# Nanobody variants against an acetyltransferase

The target is an acetyltransferase, or possibly one domain of it: MTTERDKMLAGQLYDASDAELKTARKQAREKIRNFNQEVVDTKRTELLKSWLGSTGENIYIEPHFACDYGTNIHVGENFYANFNCTMLDVCEIRIGKNAMLGPNVQLLTPLHPLDAEERIAGLEYGAPITIGDNVWIGGGAIILPGVKLGNNVVVGAGAVVTKSFGDNVVIAGNPARVIKRIDNEMGEI

The starting binder is a 122-residue nanobody: QVQLQESGGGLVQAGGSLRLSCTTSGFTLDLLKVSWFRQAPGEEREFVGAIFVETETTYYADSVKGRFTISRDNAKNTFYLQMNSLKTEDTAVYYCAALGRLPGTLLASIYWGQGTQVTVSS

This is the structural model for those sequences.
Amino acid sequence: MTTERDKMLAGQLYDASDAELKTARKQAREKIRNFNQEVVDTKRTELLKSWLGSTGENIYIEPHFACDYGTNIHVGENFYANFNCTMLDVCEIRIGKNAMLGPNVQLLTPLHPLDAEERIAGLEYGAPITIGDNVWIGGGAIILPGVKLGNNVVVGAGAVVTKSFGDNVVIAGNPARVIKRIDNEMGEI
Amino acid sequence: QVQLQESGGGLVQAGGSLRLSCTTSGFTLDLLKVSWFRQAPGEEREFVGAIFVETETTYYADSVKGRFTISRDNAKNTFYLQMNSLKTEDTAVYYCAALGRLPGTLLASIYWGQGTQVTVSS
């Protein structure tokens, strides 16, 4: 039996007002509240490990963190996110090892119908985001639905990333474009 | 004027194989996903599978998993549905659909092809 959750994860047109989905978001809101009110670093990390789809061992997220579900977020080892990051995970968000997010970074997987009647009826789409290893994302950057970033990517502050980029690049701007290629030997200096 | 054109439908014996093509053109939106749906007479349109363009993530309905595969042309304007081990219950009109994002926004539209008939005889 195909559920609205199954449709959501596959990026199909789905009904966001479905009872199962509303309940899941309400449960996520409670976890978000508990996480953001907790002042003890190790307790915040324990909350993430019990909540997110998967995590590495040494992860750290600063408050105030926001998401739709949490359970569709997968982060690798040594993940770090600074203050006020938003990860809207109607579709999967997958992040590799050693990623660092600046403050106010937005990872957005939801899409809304251009057709107003569908949008008003609460119908949505989505597309997943995949981010590789050793990625650094500057504060205020926005990653749009369906984007794939490779390994060793640097995203400039305030960038709006509307398309995918391969390994070893610095991208910046709105829309983001490559401004520099990273040479691993030079990058070690 | 976005256009999607399916081709490759036809008559095939059960157990056989068929490859459908979907060619996209006139697309001014950011193409995010191509999906295949099917509709048998008197039935509702049924999801078959999809591929997300950039991540290459694929999803398949349980009824076709292991038998159907979605892929794309290197030119990136044609998508394929490879259908193996076909069954009589796979008989339907097959549609491709493209999900496009209005650039710079979170707004998307889906565009449908005209459909191609697949008939599986026993």

The site is made mostly of target loops. It includes Leu9 to Leu13, where a helix runs into a loop, the stretches from Pro110 to Leu114 and Tyr125 to Thr130, and a patch around Leu144, Pro145, Thr162 and Ser164. The nanobody meets it with all three CDRs and a little framework. Numbering is sequential along each chain and follows no antibody scheme. Every structure and binding outcome here is a computed prediction, with nothing measured at the bench.

## Contacts across the CDRs

The first design carries E54Q in CDR2, and the modelled interface is essentially unchanged. The binder's Glu54 rests against target Ser164 and hydrogen-bonds to it, and glutamine does the same. A serine hydroxyl can pair with an amide or a carboxylate, so the charge seems dispensable. The starting design remains the best so far.

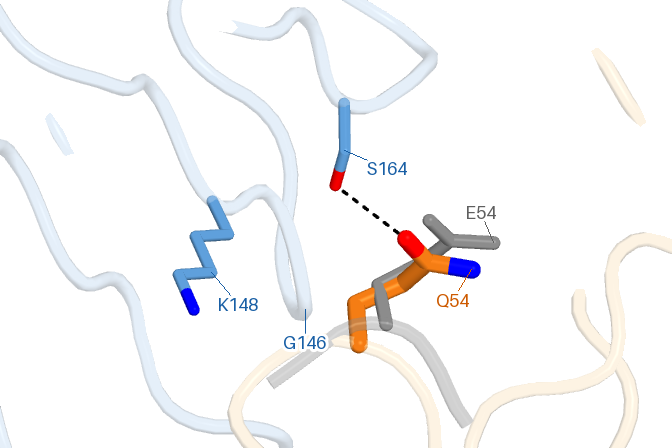
E54Q is shown near target Gly146, Lys148 and Ser164, with the old side chain in gray, the new one in orange and target residues in blue. Dashes in these pictures mark polar contacts in a single prediction; the discussion ignores those that don't recur across predictions.

With L32Y in CDR1, the nanobody is far less likely to bind, by the model. Its Leu32 lies against target Leu111, an ordinary aliphatic pairing. The tyrosine version cannot be placed on the target with confidence, so there are no new contacts to read. The larger, hydroxyl-tipped ring may simply not fit, and leucine stays.

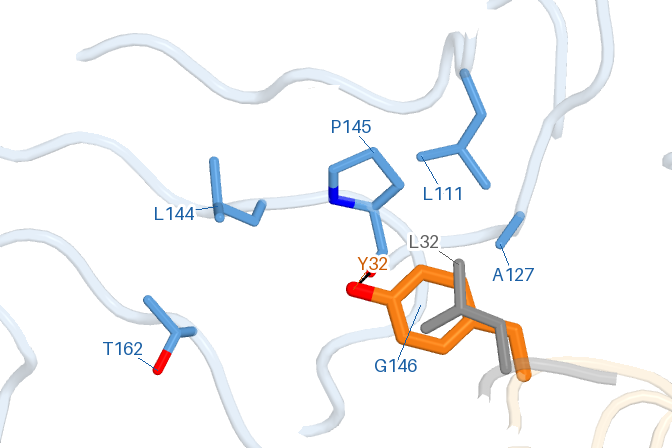
L32Y is shown with target Leu111, Ala127, Leu144 and Pro145.

I110R, in CDR3, improves the modelled interface. The binder's Ile110 sits against target Tyr125, whereas arginine only grazes that ring and target Leu13, so the contacts do not explain the gain. A flexible, charged side chain may suit a partly exposed spot better than a hydrophobic one. Arg110 is carried forward.

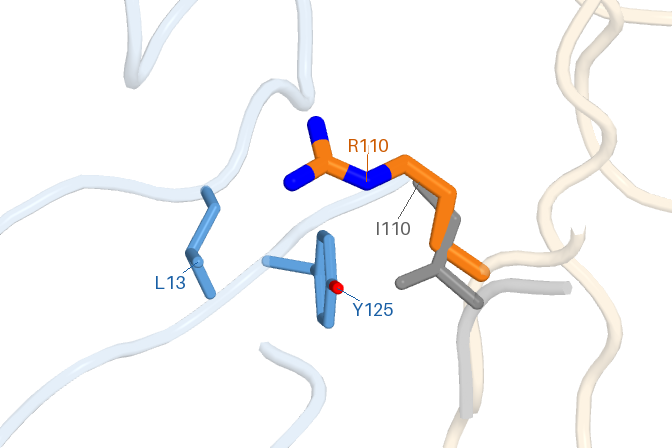
I110R is shown beside target Leu13 and Tyr125.

Adding Y59W in CDR2 leaves the nanobody about as likely to bind, by the model. Its Tyr59 covers target Leu9 and Ala10 and hydrogen-bonds to the Leu9 backbone. Tryptophan keeps the packing and drops the bond, which suggests that the aromatic surface matters more than the hydroxyl. Tyrosine is retained.

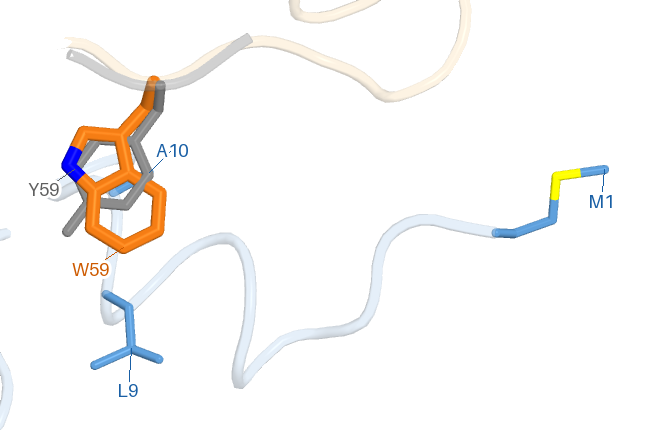
Y59W is shown with target Met1, Leu9 and Ala10.

## Along CDR3

The modelled interface deteriorates sharply with A108Y. The binder's Ala108 tucks against target Leu111 while its backbone hydrogen-bonds to the backbone of target His112 and Leu114. With tyrosine, the model finds no reliable arrangement of the complex. Main-chain pairing needs a close approach, and a bulky ring probably holds the chains apart. Alanine stays.

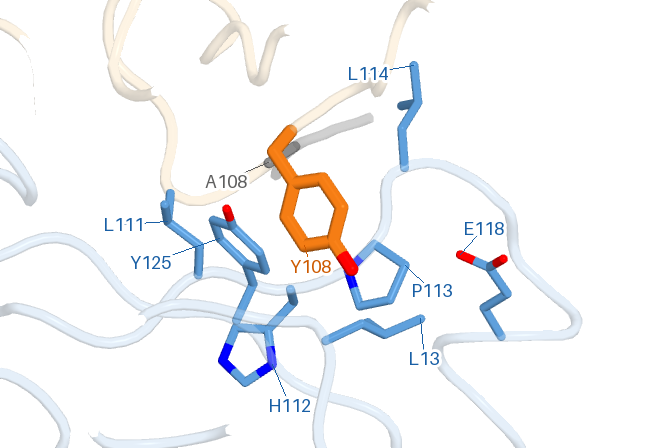
A108Y is shown with the target's Leu111 to Leu114 segment and Tyr125.

R101V makes binding less likely, by the model, and is not kept. The binder's Arg101 lays its side chain along target Leu111 and Leu144 and hydrogen-bonds to the backbone of target Pro145 and Thr162. Valine only brushes Leu111, and the binder's Leu32 also loses its contact with that residue. The position appears to need both a long nonpolar stem and hydrogen-bond donors at the far end.

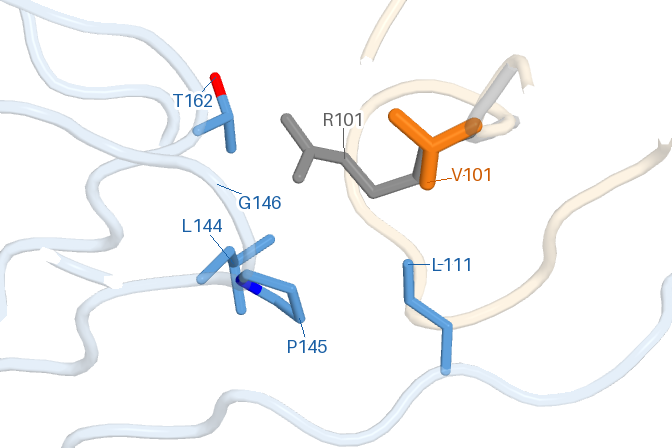
R101V is shown among target Leu111, Leu144, Pro145 and Thr162.

Next comes L107N, and the modelled interface deteriorates. The binder's Leu107 leans on target His112 and Leu114, while asparagine holds only Leu114. A hydrogen bond appears between binder Ser35 and target Gln12, but it apparently does not repay the loss of hydrophobic cover over this loop. The best design so far keeps leucine.

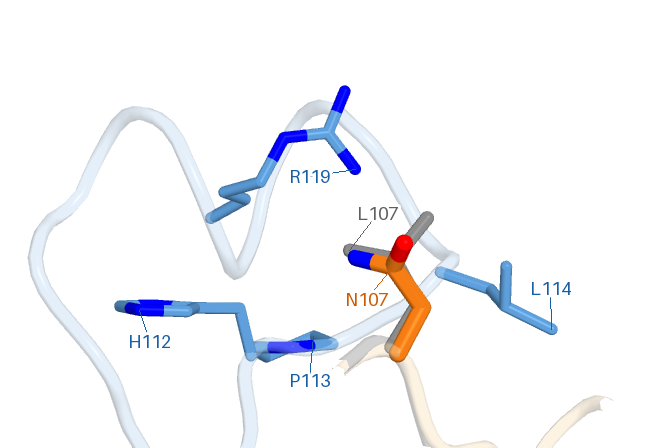
L107N is shown with target His112, Pro113, Leu114 and Arg119.

The R110Y design is less likely to bind than the best so far, by the model. Tyrosine settles against target Tyr125, which arginine only skims, and binder Lys33 gains a hydrogen bond to the backbone of target Ala10. The contacts alone would suggest the opposite result. Both isoleucine and tyrosine meet Tyr125 more fully and fare worse, so arginine's charge or flexibility may be what counts. Arg110 stays.

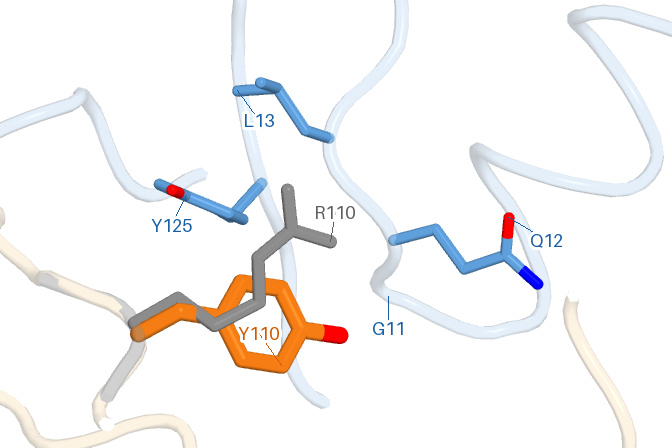
R110Y is shown near target Gly11, Gln12, Leu13 and Tyr125.

With R101H, the modelled interface deteriorates. Histidine still touches target Leu144, but lacks arginine's contact with target Leu111 and its bonds to the Pro145 and Thr162 backbone. As with valine, binder Leu32 comes away from Leu111. Histidine can donate a hydrogen bond, so the likely problem is reach, perhaps along with its weaker charge. Arg101 is retained.

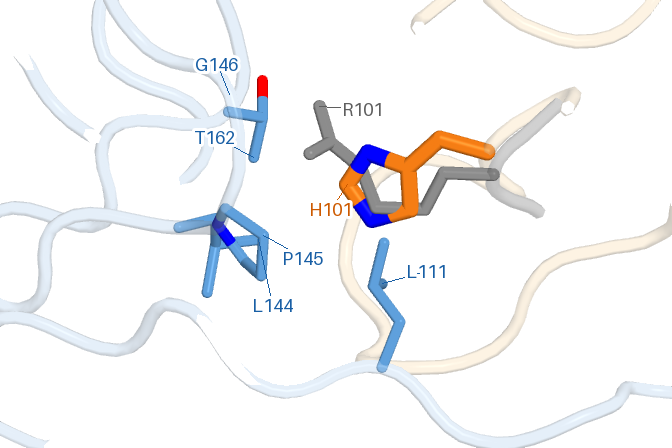
R101H is shown with target Leu111, Leu144, Pro145 and Thr162.

## The CDR1 and CDR2 face

D30L in CDR1 makes no appreciable difference to the modelled interface. Aspartate and leucine alike make only glancing contact with target Thr162, although binder Leu32 slips off target Leu111 in this design. Tolerance of such different side chains suggests a peripheral position. The mutation is not carried forward.

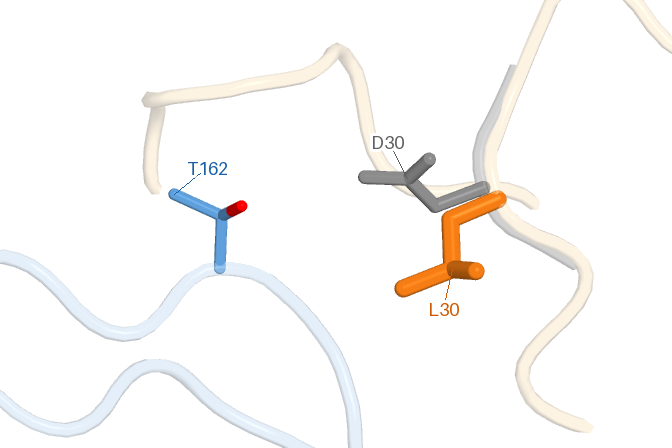
D30L is shown beside target Thr162.

By the model, T57I in CDR2 makes the nanobody more likely to bind. Its Thr57 hardly reaches target Pro128, whereas isoleucine sits against the ring, and binder Thr55 gives up its own contact there. Isoleucine keeps threonine's beta branch but is longer and wholly nonpolar, which plausibly suits proline's hydrocarbon surface. I110R/T57I becomes the best design so far.

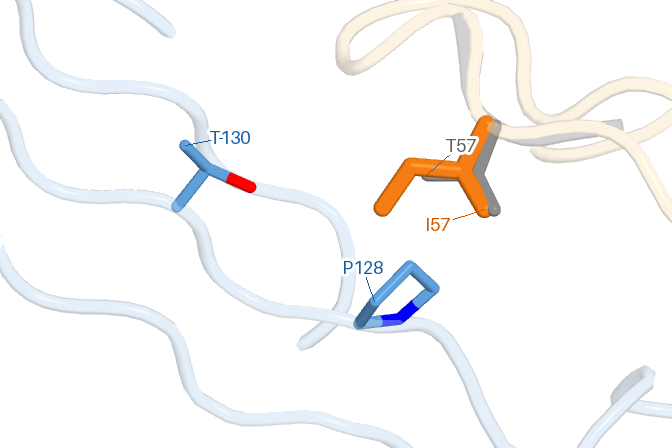
T57I is shown with target Pro128 and Thr130.

F52R, also in CDR2, causes the modelled interface to deteriorate severely. The binder's Phe52 bridges separate target segments, touching Ala10 and Gly11 on one side and Ala127 and Pro128 on the other. Arginine keeps only Pro128. The disturbance spreads: binder Leu32 leaves target Leu111, binder Ile57 leaves Pro128, and binder Tyr59 loses its bond to target Leu9. A new contact between binder Leu106 and target Leu108 does not compensate. This nonpolar patch seems to need a flat, uncharged ring, and phenylalanine stays.

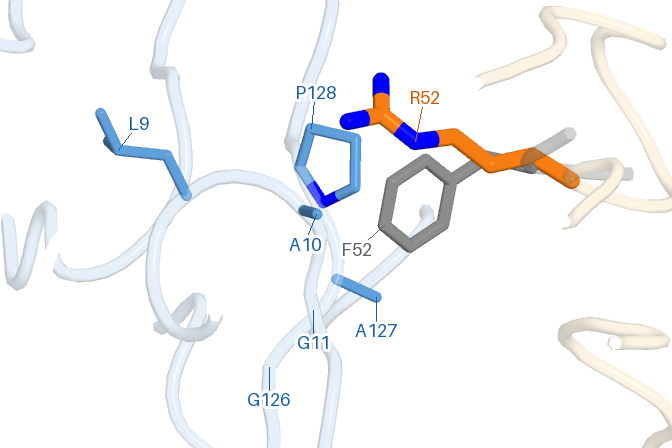
F52R is shown with target Ala10, Gly11, Ala127 and Pro128.

The modelled interface holds steady with L31E in CDR1. Neither leucine nor glutamate makes lasting contact with the target, which is probably why so large a change in chemistry goes unnoticed. The binder keeps Leu31.

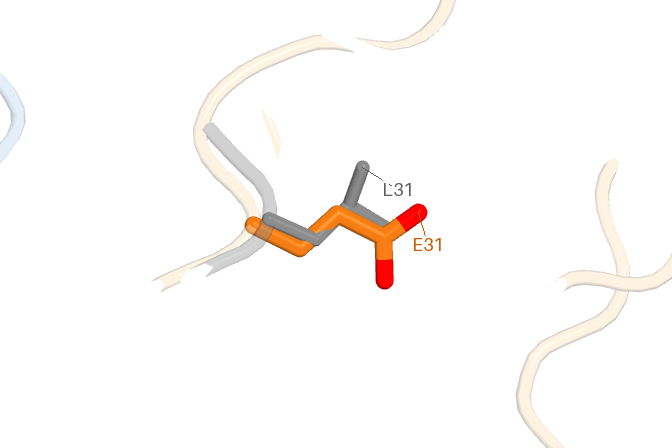
L31E is shown with no target residue close enough to draw.

V34M, further along CDR1, leaves binding about as likely as before, by the model. Valine has no persistent target partner, and the longer methionine finds none either. The nanobody seems to absorb this hydrophobic swap, and the best design so far is unchanged.

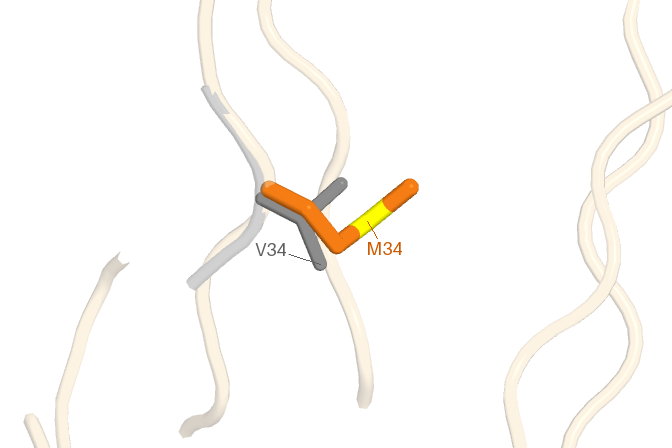
V34M is shown on its own, as no target residue lies near enough to draw.

With K33A in CDR1, the modelled interface improves. The binder's Lys33 hydrogen-bonds to the backbone of target Gly11, while alanine makes no stable contact. Around it, however, binder Leu32 gains target Ala127, the binder's framework Phe37 meets target Gln12, and binder Thr55 returns to target Pro128. Binder Tyr59 loses its bond to target Leu9. Removing a long, charged side chain may let its neighbours settle closer, outweighing the lost hydrogen bonds. Ala33 is carried forward.

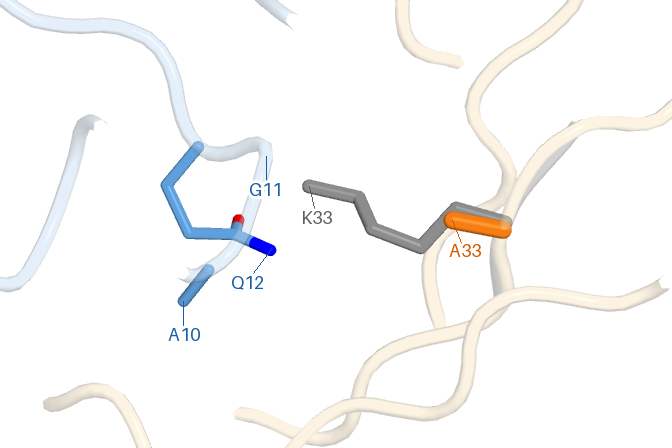
K33A is shown near target Ala10, Gly11 and Gln12.

On this background, E54Q leaves the modelled interface about as it was. Glutamine again reproduces glutamate's packing and hydrogen bond with target Ser164, while binder Leu32 lets go of target Ala127 at no evident cost. Glu54 is retained.

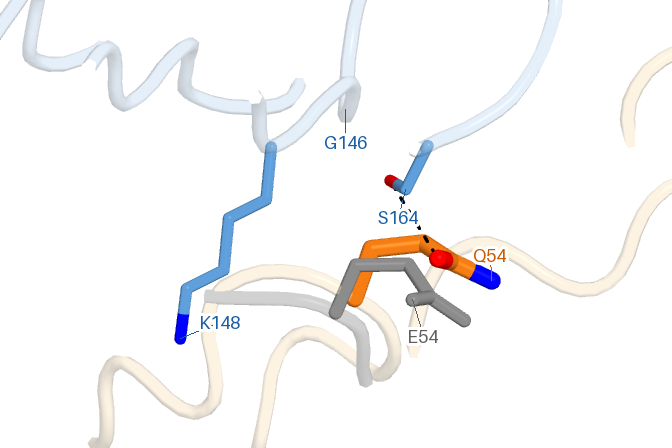
E54Q is shown with target Gly146, Lys148 and Ser164.

## The whole interface

The best design overall is K33A/T57I/I110R. By the model it is far more likely to bind than the start, and its interface is predicted with confidence. In this complex, binder Arg110 hydrogen-bonds to target Gln12 and lies against target Tyr125, a combination that may help explain the preference for arginine.

Its sequence is: QVQLQESGGGLVQAGGSLRLSCTTSGFTLDLLAVSWFRQAPGEEREFVGAIFVETEITYYADSVKGRFTISRDNAKNTFYLQMNSLKTEDTAVYYCAALGRLPGTLLASRYWGQGTQVTVSS

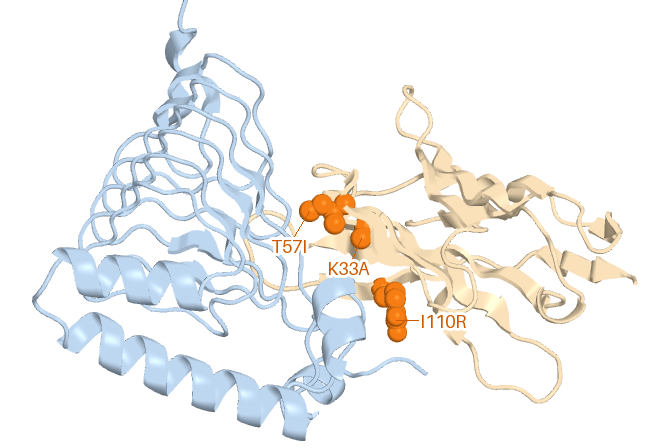
The final complex is shown with the target in pale blue, the binder in pale orange and the side chains of K33A/T57I/I110R as orange spheres.

For this target, the predictions favor a CDR3 that runs close along the target's His112 to Leu114 loop, pairing backbones through binder Leu106 and Ala108. They favor a small side chain at binder position 108, a hydrophobic one at 107, and arginine at both 101 and 110, with Arg101 reaching the target backbone at Pro145 and Thr162. In the other CDRs, they favor Phe52 across the target's alanine, glycine and proline patch, isoleucine at 57, leucine at 32 and a small residue at 33.

Binder positions 30, 31, 34, 54 and 59 tolerate the substitutions tried. The predictions argue most strongly against tyrosine at 32 or 108 and arginine at 52, and also against shortening Arg101 or putting a polar asparagine at 107. Nor do they reward every hydrogen bond, since the one from Lys33 is better given up.